# A minibinder for the core-binding domain of XerC

Target, the core-binding domain of tyrosine recombinase XerC from Bradyrhizobium diazoefficiens: PSIAQEMTRWLSHLGAERRLSPKTLEAYGRDLRQCLDFLCNHWGERVTLKRFAALEATDVRAFMAMRRADDIAGRSLMRALAGLRSFGRFLE

Starting binder, 68 residues: NRRPSWRGMRRRINEELAEVMASTPEVDVEFPHEPAERRAARVVKRAQRDGSMSEAEIAEAAAEILDQ

A model of the two together, with the target as the first chain:
């Protein structure tokens, strides 16, 4: 399945089984889309599940640097990483 | 054979999240999703206040909690 399909399944899972609020789901979805858009530009290629599974610490740090340059509060950065963590756990 | 890519990726994310927590003063963030993130934040906050651990040690402790 594509990473976009997995994102849809992930958010559906969080809403139905973990009962996260619509506001939280919207925020996580937005954060992850921003991360994937960043990675696409960063790597210069489409973000497939296989490529995403090869994510390295330097990739995550580059994303964080981009978010900090946009004057994102630390609280928002941690939320974005928590969402990324959640998505990673779902893909397992 | 295992699917090491997903576990390895998650561990890397956990390590980076833990580093952000350890380097962020006043880690008092409402994590709406998982209790492990709340536990890690509480440990980080206490360790920062106590001053007994280096930032690297704090990050390592938080990463261990997140990886549970």
């Amino acid at each position: 399945p594509s990473i976009a399909q997995e994102m849809t399944r992930w958010l559906s899972h969080l809403g139905a089984e973990r009962r996260l609020s619509p506001k939280t789901l919207e925020a996580y979805g937005r954060d992850l889309r921003q991360c994937l858009d960043f990675l696409c530009n960063h790597w210069g290629e489409r973000v497939t599940l296989k490529r995403f599974a090869a994510l390295e610490a330097t990739d995550v740090r580059a994303f964080m640097a981009m978010r900090r340059a946009d004057d994102i509060a630390g609280r928002s950065l941690m939320r974005a990483l928590a969402g990324l963590r959640s998505f990673g756990r779902f893909l397992e | 054979n295992r699917r090491p890519s997903w576990r390895g990726m998650r561990r890397r994310i956990n390590e980076e999240l833990a580093e952000v927590m350890a380097s962020t003063p006043e880690v008092d963030v409402e994590f709406p999703h998982e209790p492990a993130e709340r536990r890690a934040a509480r440990v980080v906050k206490r360790a920062q206040r106590d001053g007994s651990m280096s930032e690297a040690e704090i990050a390592e402790a938080a990463a261990e909690i997140l990886d549970q």

The site is mostly helical. The binder's first helix lies along target residues Phe52, Leu55, Leu81 and Leu84, and the following loop passes target Met78. Target Arg61, Arg75, Arg85 and Arg89 border this nonpolar surface. All structures and outcomes here are computed predictions, plausible but untested by experiment.

## The loop and the second helix

Q: Is the p.Val27Leu mutant a tighter or a looser binder than the start?

A: Far looser, by prediction. Binder Val27 rests against target Met78, while the mutant cannot be placed reliably. Leucine is also nonpolar, so its extra length or different branching may be the obstacle.

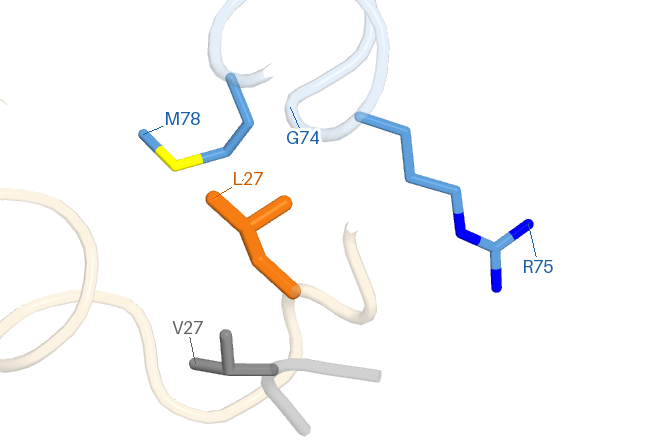
The p.Val27Leu change, old side chain in gray and new in orange, with target Gly74, Arg75 and Met78 in blue. Here and below, any dashes link polar atoms that lie close in one sampled model; the text follows the consensus of the predictions, so the two can differ.

Q: How does binding shift, if at all, with p.Pro32Val and p.Glu37Arg?

A: Predicted binding falls steeply. Binder Pro32 only grazes target Leu20 and Tyr28, while Glu37, in the binder's second helix, forms a salt bridge with target Arg85. No convincing complex emerges for the mutant. Arginine facing arginine could repel, but losing proline could also loosen the loop.

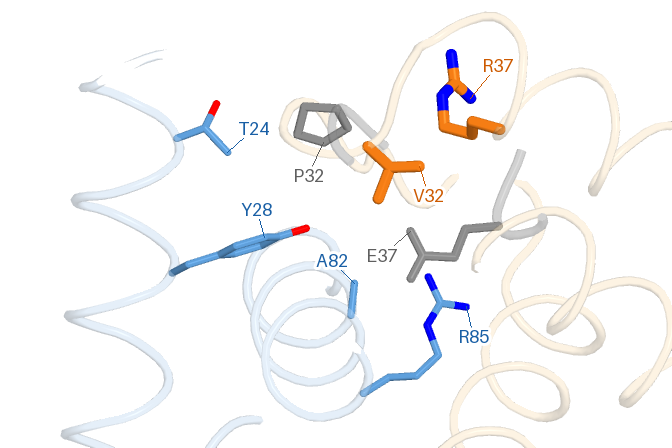
The p.Pro32Val and p.Glu37Arg changes, with target Thr24, Tyr28, Ala82 and Arg85.

## The first helix and the surface around target Leu81

Q: Is binding worse or better with p.Val20Asp?

A: Much worse in the model. Binder Val20 nestles against target Leu77, Met78 and Leu81, and the mutant finds no dependable seat. Burying a carboxylate among these nonpolar side chains probably strips away its water without compensation.

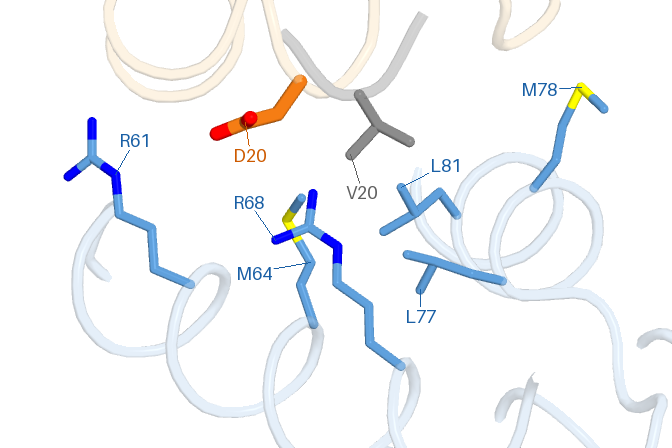
The p.Val20Asp change, with target Met64, Leu77, Met78 and Leu81.

Q: What does p.Glu16Lys do to affinity?

A: It sharply lowers predicted affinity. Binder Glu16 lies against target Val60 and Met64 and makes a salt bridge with Arg61. Lysine leaves the binder's placement uncertain, plausibly because it brings a positive charge beside that arginine.

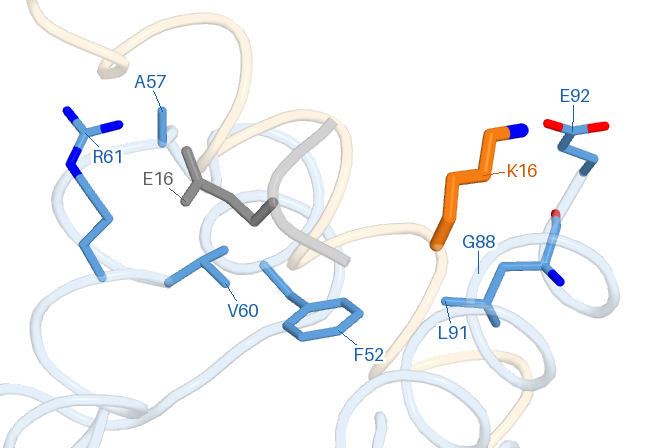
The p.Glu16Lys mutant laid onto the earlier pose, with target Ala57, Val60 and Arg61.

Q: Do p.Leu17Asp and p.Phe31Tyr make a tighter or a looser binder?

A: A far looser one is expected. Binder Leu17 touches target Met78 and Leu81, and Phe31 in the binder's loop touches target Met78 and Ala82. The mutant has no clear binding mode. Both changes bring polar groups to a greasy patch, and the charged aspartate is the likelier, though unproven, cause.

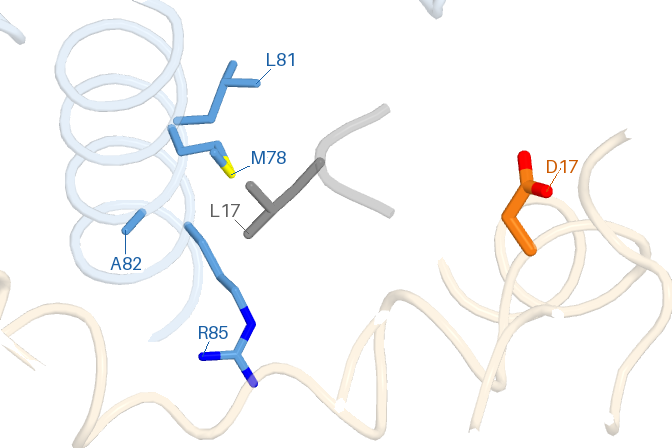
The p.Leu17Asp change laid onto the earlier pose, with target Met78, Leu81, Ala82 and Arg85.

## Around target Arg85, Arg89 and Leu91

Q: Which way, if either, does binding move with p.Glu37Leu and p.Leu66Arg?

A: Far downward, as modelled, so the start remains the best design so far. Both binder positions touch target Arg85: Glu37 forms a salt bridge, and Leu66, in the third helix, adds a backbone hydrogen bond. Removing an acid and adding a base here may explain why no reliable complex appears.

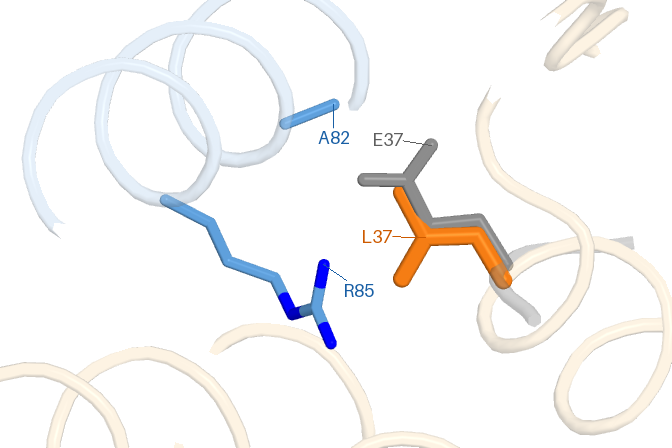
The p.Glu37Leu change, with target Ala82 and Arg85.

Q: Is binding worse or better with p.Arg10Val?

A: Better, by prediction, and this becomes the best design so far. Arg10, in the binder's first helix, forms a salt bridge with target Glu92 but sits close to the like charge of target Arg89. Valine fits against target Gly88, Arg89 and Glu92. Relief from repulsion seems to outweigh the lost bridge.

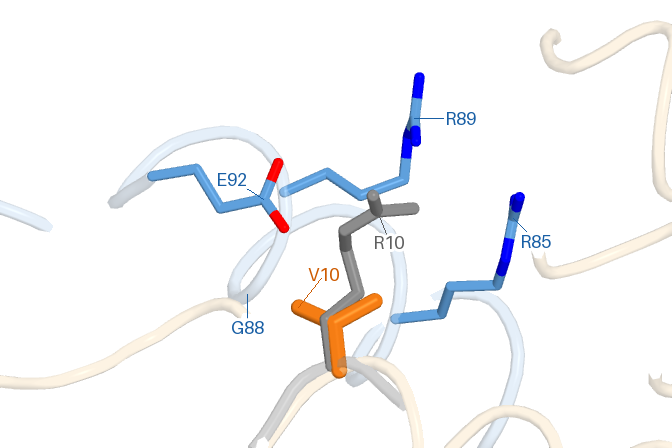
The p.Arg10Val change, with target Arg85, Gly88, Arg89 and Glu92.

Q: What do p.Trp6Phe and p.Ile13Val do to affinity?

A: They greatly lower computed affinity. Binder Trp6 contacts target Leu49, Phe52, Ala53, Leu91 and Glu92, and hydrogen-bonds to the Leu91 backbone. Binder Ile13 meets target Leu55, Leu84 and Arg85. The mutant cannot be positioned with confidence, perhaps because both side chains shrink and phenylalanine lacks tryptophan's hydrogen-bond donor.

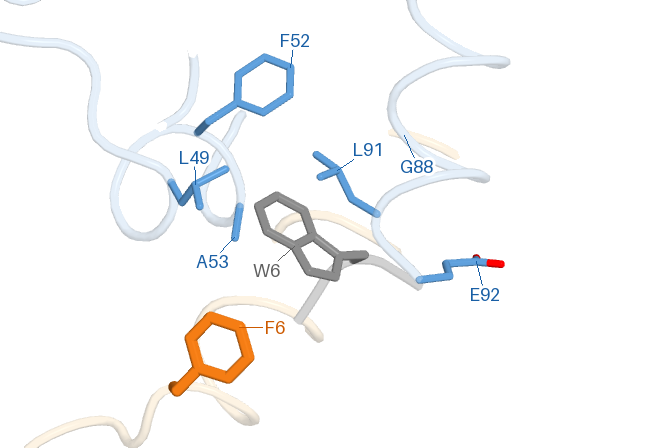
The p.Trp6Phe change laid onto the earlier pose, with target Leu49, Phe52, Ala53 and Leu91.

## Around target Met78

Q: Is the p.Val29Ser mutant tighter or looser than the best design so far?

A: It is predicted to be much looser. Val29, in the binder's loop, leans on target Arg75 and Met78, whereas serine yields no settled arrangement. A small polar side chain probably covers the methionine poorly.

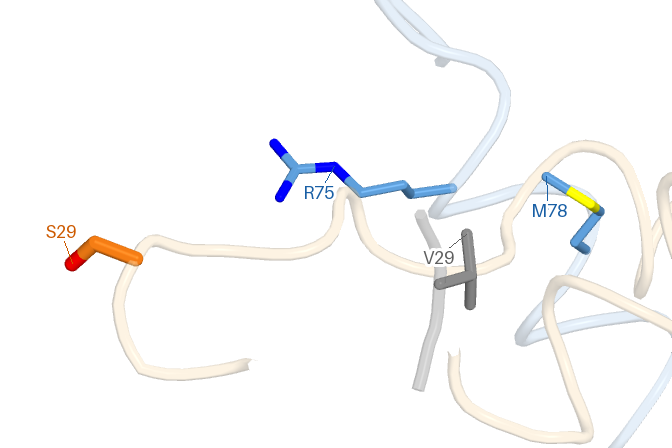
The p.Val29Ser mutant laid onto the earlier pose, with target Arg75 and Met78.

Q: How does binding shift, if at all, with p.Leu17Val?

A: Modelled binding drops steeply. Binder Leu17 reaches target Met78 and Leu81, but the mutant has no trustworthy placement. Being nonpolar is apparently insufficient here: valine is shorter than leucine and less suited to a helix.

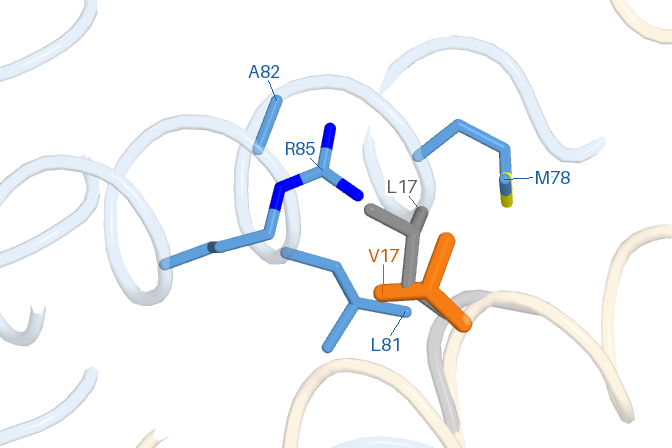
The p.Leu17Val change, with target Met78, Leu81, Ala82 and Arg85.

Q: Is binding worse or better with p.Thr24Met and p.Pro32Phe?

A: Better in the model, and both loop changes are carried forward. Binder Met24 keeps threonine's contact with target Met78 and adds Gly74. Where binder Pro32 touches target Thr24 and Tyr28, Phe32 instead covers target Met78 and Ala82, a nonpolar surface that should suit an aromatic ring.

The loop's other contacts shift too. Binder Phe31 leaves target Ala82 and gains Arg75 and Arg79, binder His33 gains target Thr24, and binder Val29 releases target Arg75 and Met78.

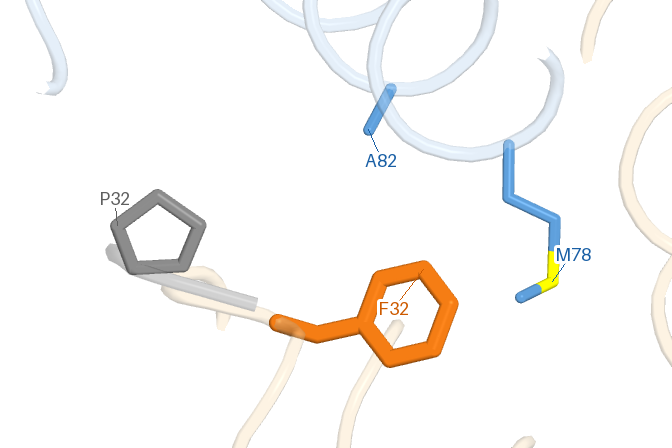
The p.Pro32Phe change, with the old binder laid onto the new pose beside target Met78 and Ala82.

## The first helix near target Gly88

Q: What do p.Val10Asp and p.Met21His do to affinity?

A: They lower expected affinity severely. Binder Val10 sits against target Gly88 and Arg89, while binder Met21 only brushes target Met78. The mutant gives no credible complex. Despite the nearby arginine, aspartate may be costly to bury against the target helix, though the histidine could also contribute.

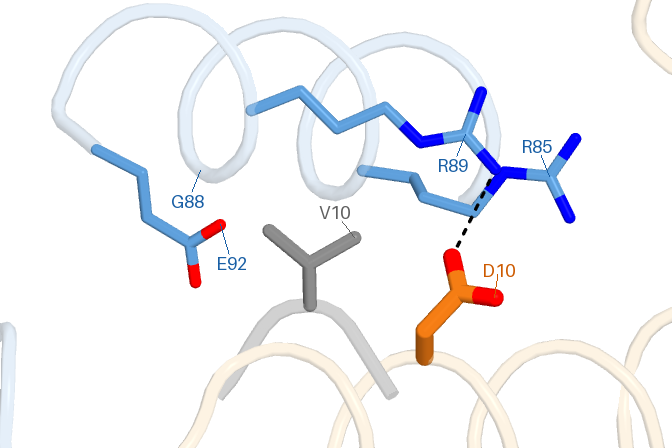
The p.Val10Asp change, with target Arg85, Gly88, Arg89 and Glu92.

Q: Do p.Met9Phe and p.Phe31Leu give a tighter or a looser binder?

A: Tighter, by prediction, making this the best design so far. Binder Phe9 keeps methionine's contacts with target Phe52, Leu55 and Gly88 and adds Ala53 and Leu84. Binder Leu31 retains target Arg75, Met78 and Arg79. Fuller packing at position 9 is a reasonable explanation, but neither change is tested alone.

Elsewhere, binder Trp6 gains target Phe87, and binder Arg12 gains contact with target Leu55 and a hydrogen bond to the Ala53 backbone. Binder Ile13 and Leu66 lose their packing against target Leu55 and Arg85 respectively, and binder Glu34 loses its salt bridge with target Arg89.

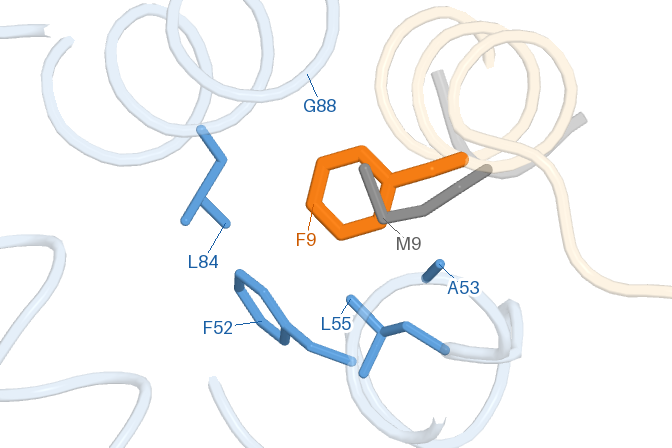
The p.Met9Phe change, with target Phe52, Ala53, Leu55, Leu84 and Gly88.

## From target Val60 to Gly74

Q: How does binding shift, if at all, with p.Glu16Gln and p.His33Asn?

A: Predicted binding hardly shifts, and neither change is kept. Binder Gln16 still touches target Val60 and Met64 but loses the Arg61 salt bridge. Binder Asn33 keeps target Leu20 and trades Thr24 for a hydrogen bond to Tyr28, while binder Leu31 loses target Arg79. Unless the new bond compensates, the bridge seems dispensable, suggesting that lysine's problem at position 16 is repulsion.

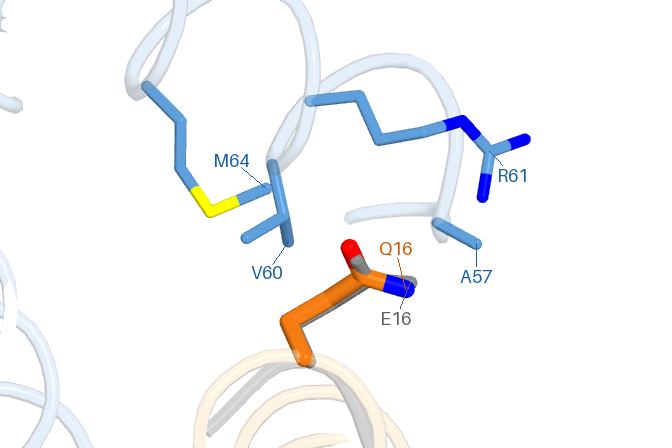
The p.Glu16Gln change, with target Ala57, Val60, Arg61 and Met64.

Q: Is binding worse or better with p.Ile13Val alone?

A: Neither: computed binding is about the same, and isoleucine stays. Valine keeps target Leu81, Leu84 and Arg85 but no longer reaches Val60, while binder Leu66 settles back against target Arg85. This points to p.Trp6Phe as the damaging half of the earlier pair, although the surrounding design now differs.

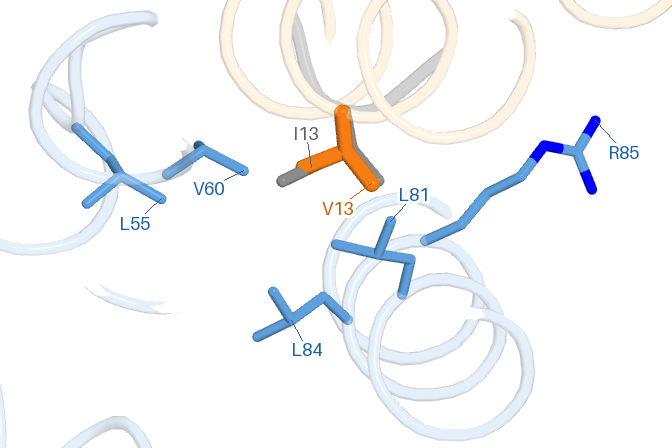
The p.Ile13Val change, with target Val60, Leu81, Leu84 and Arg85.

Q: What does p.Met24Thr do to affinity?

A: It leaves predicted affinity essentially unchanged, and methionine stays. The restored threonine touches target Met78 but not Gly74. That extra contact appears to matter little, so p.Pro32Phe probably accounts for the earlier gain in the loop.

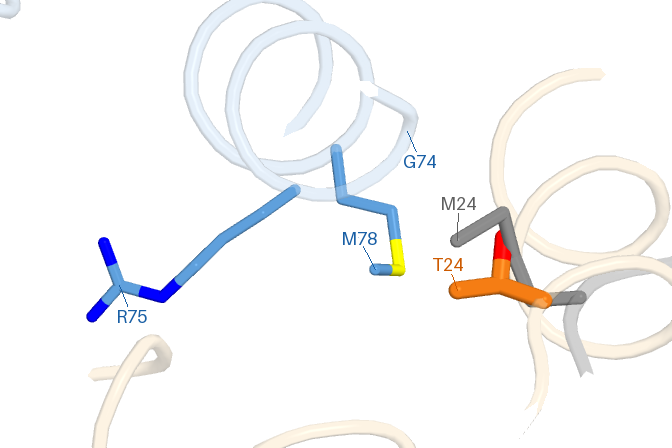
The p.Met24Thr change, with target Gly74, Arg75 and Met78.

## The whole interface

The best design overall carries p.Met9Phe, p.Arg10Val, p.Thr24Met, p.Phe31Leu and p.Pro32Phe. It is predicted to bind far better than the start, with a confidently modelled interface.

Its sequence: NRRPSWRGFVRRINEELAEVMASMPEVDVELFHEPAERRAARVVKRAQRDGSMSEAEIAEAAAEILDQ

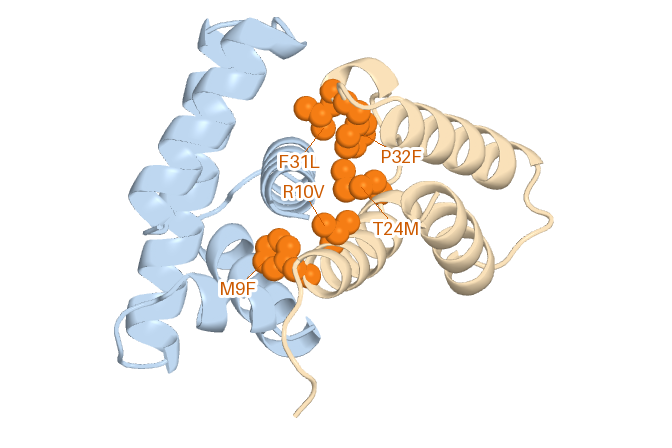
The final complex, target in pale blue and binder in pale orange, with side chains that differ from the start as orange spheres.

The predictions favor a binder whose first helix presents a nonpolar face: Trp6 and Phe9 near target Phe52, an uncharged valine at 10, isoleucine or valine at 13, leucine at 17 and valine at 20. Position 16 accepts glutamate and apparently glutamine. In the loop, they favor nonpolar cover for target Met78, especially binder Phe32 alongside Val27 and Leu31, with methionine or threonine at 24. Binder Glu37 seems worth keeping opposite target Arg85, though that evidence comes from paired changes.

They disfavor positive charges facing the target's arginines and aspartate on the nonpolar face. They also caution against shortening binder Leu17 or, probably, Trp6, against lengthening Val27, and against serine at 29 while that position touches the target.